# Refining a nanobody against a Mor domain protein

The target was the Mor transcription activator domain-containing protein from Gallionellaceae.

Target sequence: MNLTDDDLHLLPTSMQWLAKTIGLPAVLAMVKTHGGLAPVYVPVKVTPDHYLNRLIGIQAFTDLVAEYGGDTIEIAKCERAVKDLLYRQIRKEILDTTQEVLASRYGYTVRHIRNIVGDVVDDRQAGLF

Starting nanobody, numbered sequentially rather than by an antibody scheme: EVQLVESGGGLVQPGGSLRLSCAASGGTSSIERMGWFRQAPGKEREFVAAINSGRGRKAYADSVKGRFTISADNSKNTAYLQMNSLKPEDTAVYYCAKLSTTFDDDWGQGTLVTVSS

In silico complex, binder last:
Amino acid sequence: MNLTDDDLHLLPTSMQWLAKTIGLPAVLAMVKTHGGLAPVYVPVKVTPDHYLNRLIGIQAFTDLVAEYGGDTIEIAKCERAVKDLLYRQIRKEILDTTQEVLASRYGYTVRHIRNIVGDVVDDRQAGLF
Amino acid sequence: EVQLVESGGGLVQPGGSLRLSCAASGGTSSIERMGWFRQAPGKEREFVAAINSGRGRKAYADSVKGRFTISADNSKNTAYLQMNSLKPEDTAVYYCAKLSTTFDDDWGQGTLVTVSS
């Protein structure tokens, strides 16, 4: 899914600068782990073994350190952004995979994935049971 | 409590230029992270540009990149938005904000920019 400036408005304003800094996919990863929880300390140096490297990837982690190194930042819940962007991506991906794969991929139940994608139609699956 | 005062808005013809100013006073005088946002009638407030003057970083919305330039003068605690090649779709109330690492951003009252023949 290509994320653009058109999607920034889904974030609280303080998070929009973060998104311009590390990219919207990295922001969403941080929101899933830290959203509405304790503030996040950003280390002064990029190190490969830091959990932020695993969470958002080395490029986004490098950009985060460049902007916020040595600071503590709050990550909003961003519920509007989570629902709109992640569900949009899930609805796009169901065309190429199964509900069970998506449940595992995104950490949701299969029932939750079904609720997200229940009205998506795939012509290749038309006529299947 | 920081106070932010925008100025420089007004009526301008398409293709024209304006320079907005945002002077910060009170509370902390730091303007490390300052941003400009705008809100057209019936639309949500949208990001325009931001600067981290302490780290030398800037960002722009795609719709204004190449036409707008954000800057800051830390000795005056003032952020600026130079707006060139203005278009009717740039018409909005422009707000400056001091962006924090918490959710407690500080906002100005806004300045109206109208781009019209």

All structures and binding effects here were computed by a structure prediction model, so they are presumably sensible estimates, but none was measured.

## 1. Arg57Lys

Arg57, in the binder's CDR2, lay against target Glu67 and formed a salt bridge with it. With lysine in its place, computed binding went down sharply, and the starting design remained the running best. No reliable complex emerged. Preserving the positive charge was evidently insufficient in this background, but there were no contacts to show why.

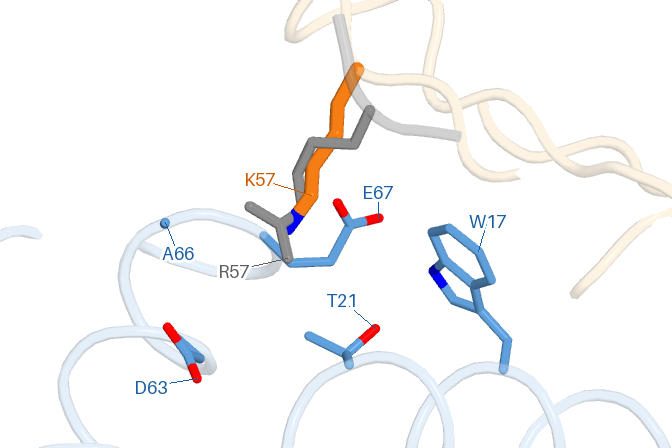
Arg57Lys near target Trp17, Thr21 and Glu67, with the old side chain gray, the new one orange and target residues blue. The close-ups each come from a single predicted structure, whose polar contacts are dashed; a bond that most other predictions lack is treated as absent in the text.

## 2. Arg57Trp/Leu99Ile

This design replaced the same arginine with tryptophan and changed CDR3 Leu99, which touched target Trp17. Computed binding went down. Trp57 met target Thr21 and Glu67, while Ile99 reached target Thr13 and Trp17. The salt bridge at position 57 vanished, as did those from binder Glu44 to target Arg80 and from binder Arg55 to target Asp71. Poorer charge pairing may have outweighed the added packing.

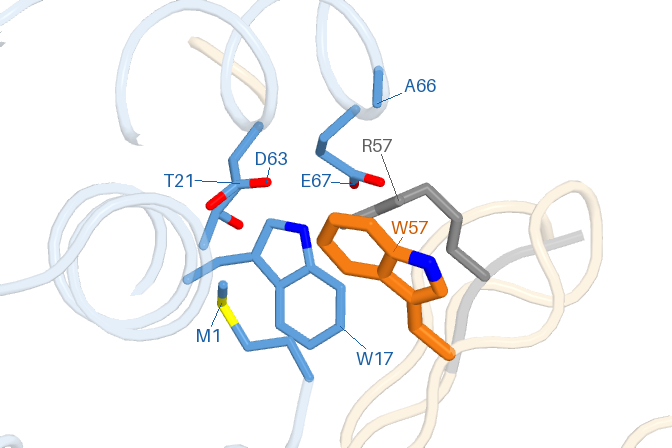
Arg57Trp beside target Trp17, Thr21 and Glu67.

## 3. Arg33Val/Lys58Glu

CDR1 Arg33 formed salt bridges with target Glu67 and Asp71, hydrogen-bonded to the Glu67 backbone and touched Tyr68. CDR2 Lys58 only grazed target Trp17. Mutating both sent computed binding far down, and the nanobody could not be placed reliably. Removing positive charges and adding a negative one may have been unfavorable near this acidic patch, although neither mutation was tested alone.

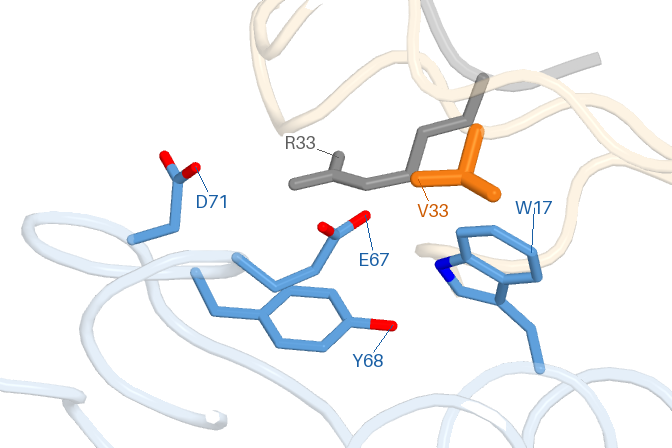
Arg33Val with target Trp17, Glu67, Tyr68 and Asp71.

## 4. Thr101Asn

CDR3 Thr101 rested against target Tyr68 and Ile73, hydrogen-bonded to the Thr72 backbone and paired backbone to backbone with Glu74. Asparagine brought computed binding down. It kept all these interactions, so the local contacts did not explain the decline. Farther away, binder Glu44 lost its salt bridge to target Arg80.

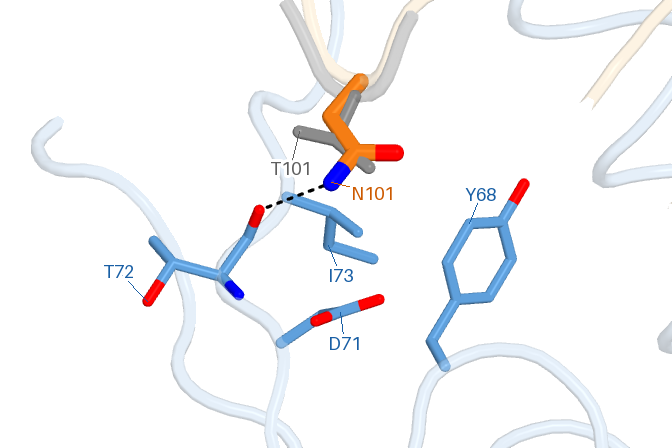
Thr101Asn among target Tyr68, Asp71, Thr72 and Ile73.

## 5. Ala59Arg/Phe103Tyr

CDR2 Ala59 sat against target Trp17 and Lys20, and CDR3 Phe103 covered target Glu74, Ile75 and Ala76. Computed binding fell steeply with the paired mutations, leaving no dependable model of the complex. A long, positive arginine might have crowded or repelled target Lys20, but the added tyrosine hydroxyl could also have contributed.

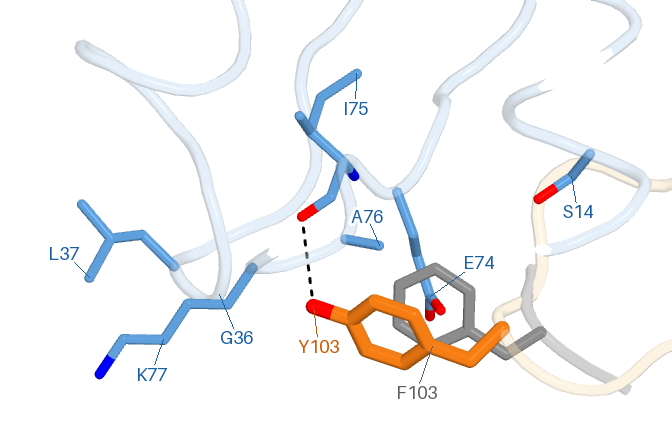
Phe103Tyr near target Ser14, Glu74, Ile75 and Ala76.

## 6. Thr101Ala

Alanine removed the hydroxyl and a methyl group from binder Thr101, which had touched target Tyr68 and Ile73 and bonded to the Thr72 backbone. The result was a large drop in computed binding. No trustworthy arrangement was found, suggesting that this side chain helped hold CDR3 against the target's strand.

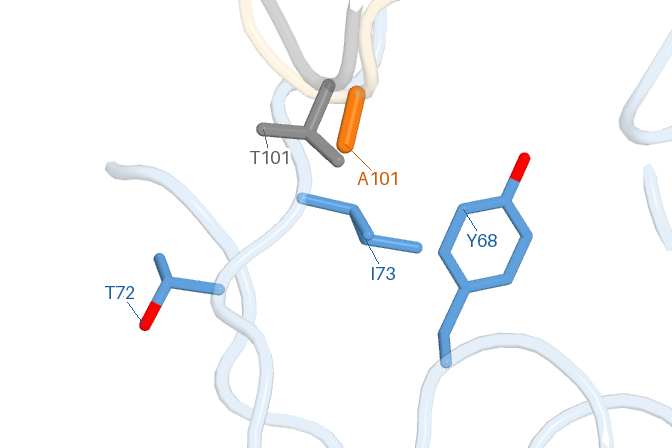
Thr101Ala beside target Tyr68, Thr72 and Ile73.

## 7. Lys58Ile/Phe103Leu

Aliphatic side chains replaced binder Lys58, at the fringe of target Trp17, and binder Phe103, on the target loop from Glu74 to Ala76. Computed binding went up, and this design became the running best.

Leu103 contacted target Met15, Glu74 and Ala76, while Ile58 remained peripheral. Binder Arg57 gained contact with target Trp17, and binder Lys65 no longer lay near the similarly charged target Lys20. Leucine may have fitted between the target's helix and loop better than a flat ring, though the gain belonged to the pair.

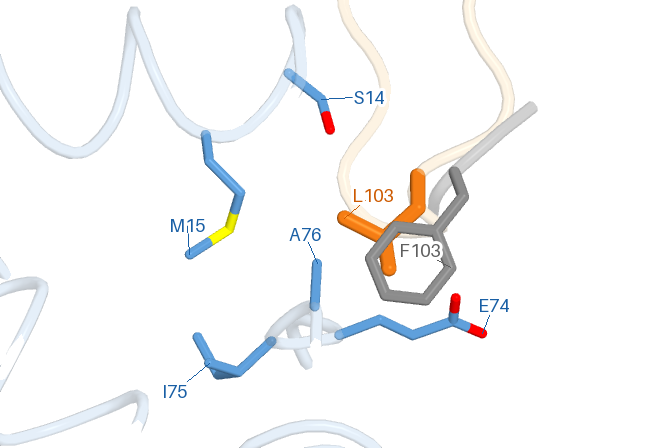
Phe103Leu with target Ser14, Met15, Glu74, Ile75 and Ala76.

## 8. Ala50Gly

CDR2 Ala50 pressed against target Trp17. Removing its methyl group raised computed binding, so Gly50 joined Ile58 and Leu103 in the running best.

Glycine itself scarcely reached the tryptophan, but the binder's framework Phe47 now lay against it. Binder Leu103 also gained a backbone hydrogen bond to target Glu74, although hydrogen bonds to target Ser14 and Lys20 were lost. The smaller residue probably made room for the aromatic side chains to meet.

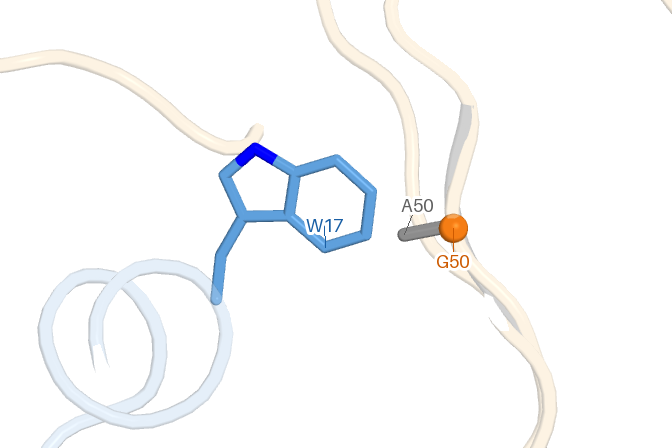
Ala50Gly next to target Trp17.

## 9. Thr102Asn/Leu103Trp

In the running best, CDR3 Thr102 touched target Glu74, and its neighbor Leu103 spanned target Glu74 to Ala76. Changing both lowered computed binding. Asn102 kept its contact, and Trp103 reached beyond the loop to target Ser14, Met15 and Leu18. The wider contact did not explain the decline; the bulky ring may have been awkward to accommodate, or asparagine may have suited CDR3 less well.

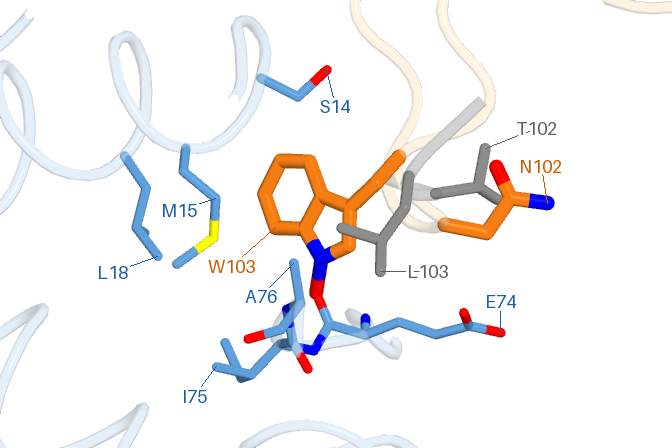
Thr102Asn/Leu103Trp near target Ser14, Met15, Leu18 and Glu74.

## 10. Gly50Ala/Arg57Asn/Thr101Val/Leu103Val

This design restored the methyl beside target Trp17, replaced the arginine paired with target Glu67, and put valines at CDR3 positions facing target Tyr68 and Ile73 to Ala76. Computed binding went far down.

Ala50 again touched target Trp17, and binder Phe47 lost that contact. Asn57 offered target Glu67 a hydrogen bond instead of a salt bridge, Val101 kept the backbone pairing, and Val103 missed target Ile75. Undoing the favorable glycine mutation probably accounted for part of the loss.

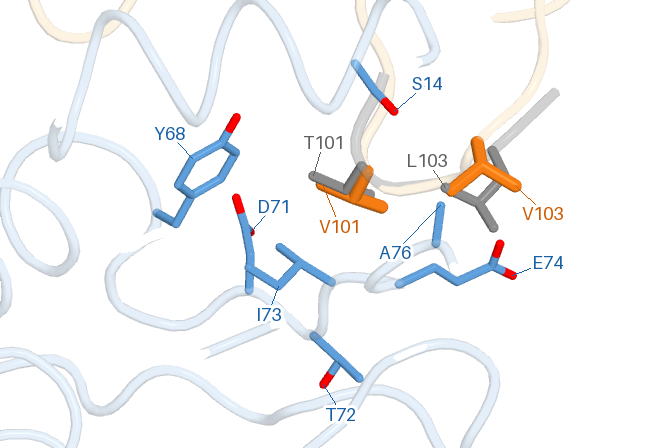
Thr101Val/Leu103Val with target Tyr68, Asp71, Ile73, Glu74 and Ala76.

## 11. Arg57Lys

Lysine again replaced the binder arginine paired with target Glu67, now alongside Gly50, Ile58 and Leu103. Computed binding stayed about level, and the mutation was not kept. Lys57 lost the salt bridge but lay against target Trp17, Thr21 and Glu67, which perhaps compensated. The contrast with design 1 showed how much a mutation's predicted effect could depend on the surrounding sequence.

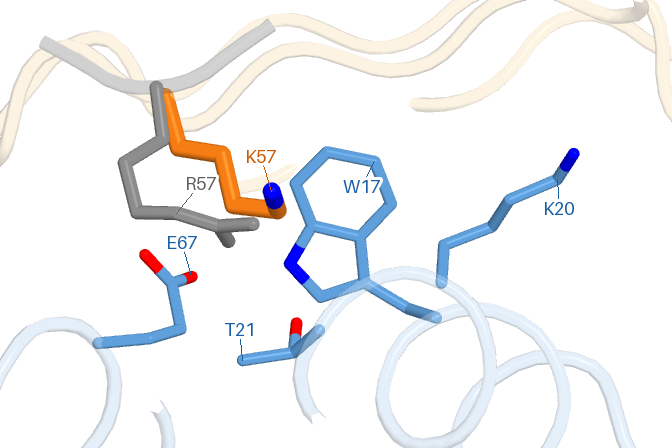
Arg57Lys among target Trp17, Lys20, Thr21 and Glu67.

## 12. Arg57Gln/Ala59Arg/Leu99Tyr/Asp105Leu

Binder Arg57 paired with target Glu67, binder Ala59 and Leu99 touched target Trp17, and CDR3 Asp105 hydrogen-bonded to target Thr13. Replacing all four drove computed binding down sharply.

Gln57 and Leu105 stayed beside their partners but lost the salt bridge and hydrogen bond, respectively. Tyr99 still touched target Trp17, whereas Arg59 lay against target Lys20 instead. Lost polar interactions and neighboring positive charges were plausible causes, though their effects could not be separated.

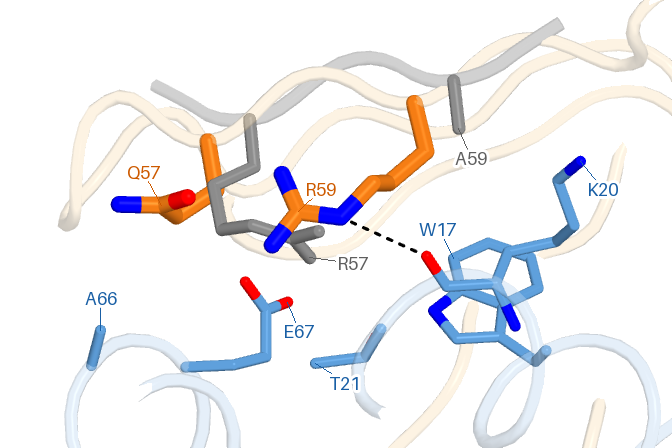
Arg57Gln/Ala59Arg near target Trp17, Lys20 and Glu67.

## 13. Arg33Leu/Thr101Gln/Thr102Val/Leu103Asp

Binder Arg33 engaged target Glu67, Tyr68 and Asp71, while binder residues 101 to 103 followed the target from Ile73 to Ala76. Computed binding hardly changed when they were replaced, and the running best stood.

Leu33 turned to target Trp17, the Gln101 backbone bonded to target Thr13 and Ser14, and Val102 met target Glu74 and Ala76. Asp103 only brushed target Pro12. CDR3 seemed to have found another arrangement whose contacts offset those lost.

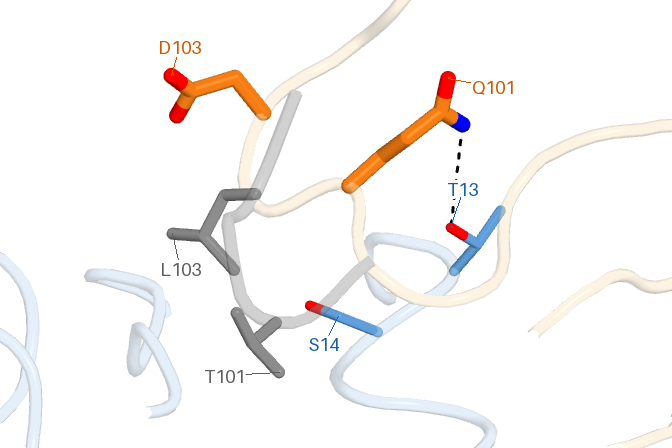
Thr101Gln/Leu103Asp near target Thr13 and Ser14, with the old binder superimposed on the new pose.

## 14. Ser100Thr/Leu103Val

CDR3 Ser100 lightly touched target Ser14, while binder Leu103 covered target Glu74 to Ala76 and bonded through its backbone to Glu74. With both mutated, computed binding went down. Thr100 remained marginal, but Val103 lost the hydrogen bond and nearly all contact with the loop. Valine was probably too short to fill the space that leucine had occupied.

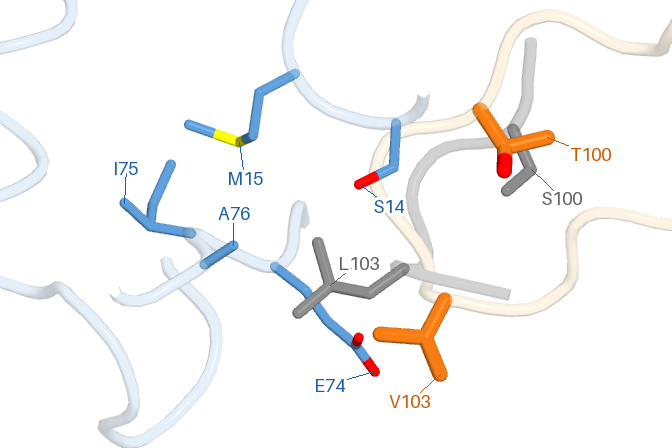
Ser100Thr/Leu103Val with target Ser14, Glu74, Ile75 and Ala76.

## 15. Asp105Glu

Binder Asp105, which touched and hydrogen-bonded to target Thr13, was lengthened by one methylene group. This left computed binding essentially unchanged, and aspartate stayed in the running best. Glu105 still touched target Thr13 and bonded to its backbone, suggesting that either acid could serve at this end of the helix.

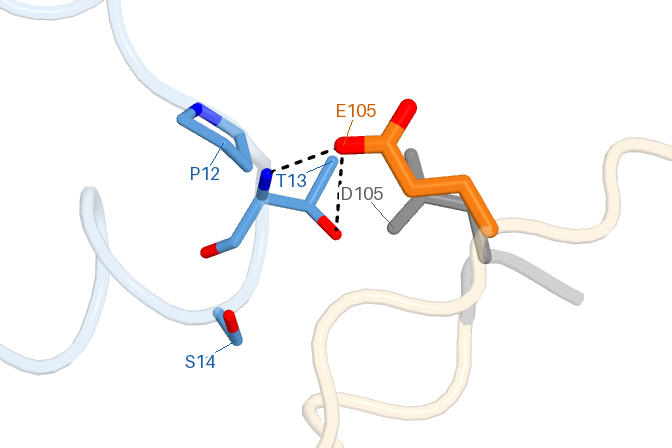
Asp105Glu beside target Pro12, Thr13 and Ser14.

## 16. Arg57Lys/Ser100Tyr/Thr101Asn/Asp105Glu

Three previously tried mutations were combined with tyrosine at binder position 100, where serine had skimmed target Ser14. The other outgoing residues contacted target Glu67 (from Arg57), Tyr68, Ile73 and Glu74 (from Thr101), and Thr13 (from Asp105). Computed binding went up, and all four mutations entered the running best.

Lys57 lay against target Trp17 and Thr21, and Tyr100 made no lasting contact. Asn101 added a hydrogen bond to target Asp71, while Glu105 bonded to target Thr13 and the Ser14 backbone. Binder Arg33 gave up its salt bridge to target Asp71 and reached Trp17. The three familiar mutations had not helped singly, so they may have cooperated, although an indirect effect of Tyr100 was also possible.

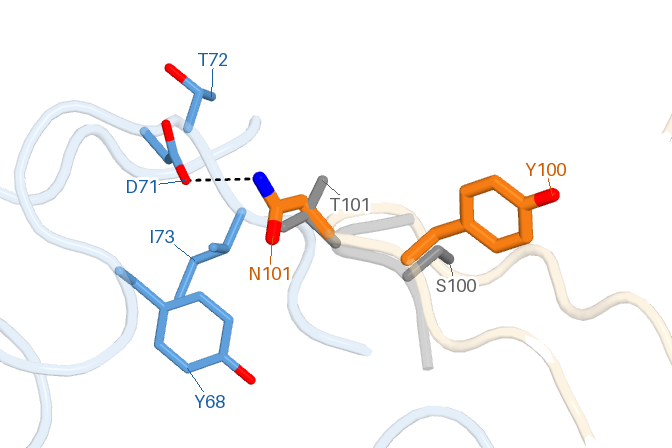
Ser100Tyr/Thr101Asn near target Tyr68, Asp71, Thr72 and Ile73.

## 17. Lys57Arg/Asn101Thr/Leu103Gly/Glu105Asp

This design reverted binder Lys57, Asn101 and Glu105, whose target partners included Trp17, Asp71 and Thr13, respectively. It also removed the Leu103 side chain, which touched target Ser14 and Glu74 to Ala76. Computed binding went down, so none of these changes was kept.

Arg57 regained its salt bridge to target Glu67, and Thr101 bonded to the target's Thr72 backbone. Gly103 and Asp105, however, were left with only glancing contacts. A looser hold by this part of CDR3 was a likely cause.

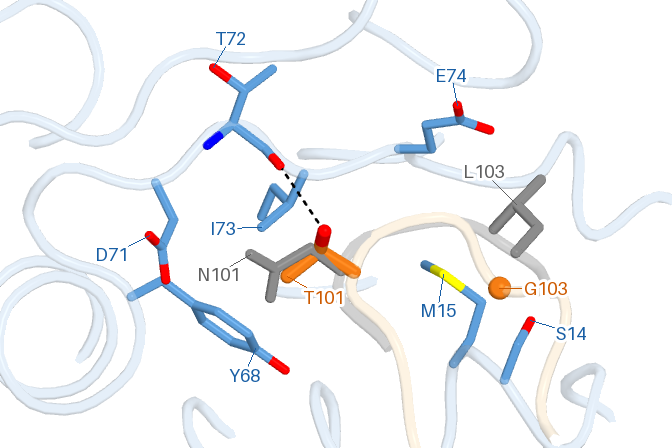
Asn101Thr/Leu103Gly with target Ser14, Tyr68, Asp71, Ile73 and Glu74.

## What the predictions favor

Design 16 was the best overall, with computed binding far above that of the starting nanobody. It carried Ala50Gly/Arg57Lys/Lys58Ile/Ser100Tyr/Thr101Asn/Phe103Leu/Asp105Glu.

Final sequence: EVQLVESGGGLVQPGGSLRLSCAASGGTSSIERMGWFRQAPGKEREFVAGINSGRGKIAYADSVKGRFTISADNSKNTAYLQMNSLKPEDTAVYYCAKLYNTLDEDWGQGTLVTVSS

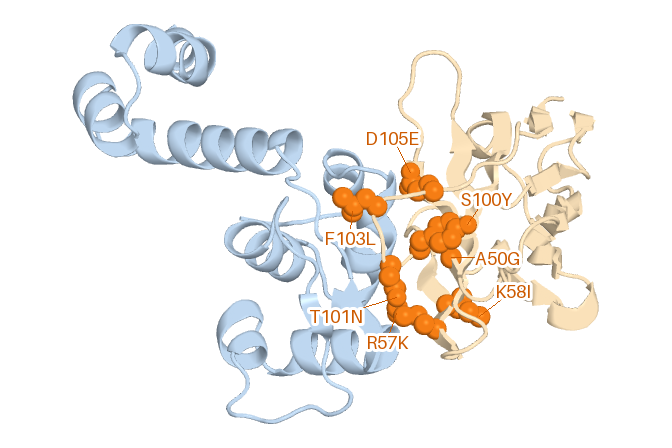
The final complex, with the target pale blue, the binder pale orange and side chains that differ from the start as orange spheres.

The predictions favored surrounding target Trp17 with binder Arg33, Phe47, Lys57, Ala59 and Leu99, with glycine at position 50 apparently leaving room. The target's acidic Glu67 and Asp71 were met by positive or hydrogen-bonding side chains: binder Arg33, Asn52, Arg55 and Asn101. The choices between arginine and lysine at position 57, and threonine and asparagine at 101, depended on the accompanying mutations.

In CDR3, the models favored a small polar residue at 101 with its backbone paired to target Glu74, a medium-sized hydrophobic leucine at 103, and an acid at 105 to hydrogen-bond near target Thr13 and Ser14. They argued most directly against alanine at binder positions 50 and 101. Arginine at 59, and glycine, valine or aromatic residues at 103, also looked worth avoiding, although that evidence came only from combined mutations.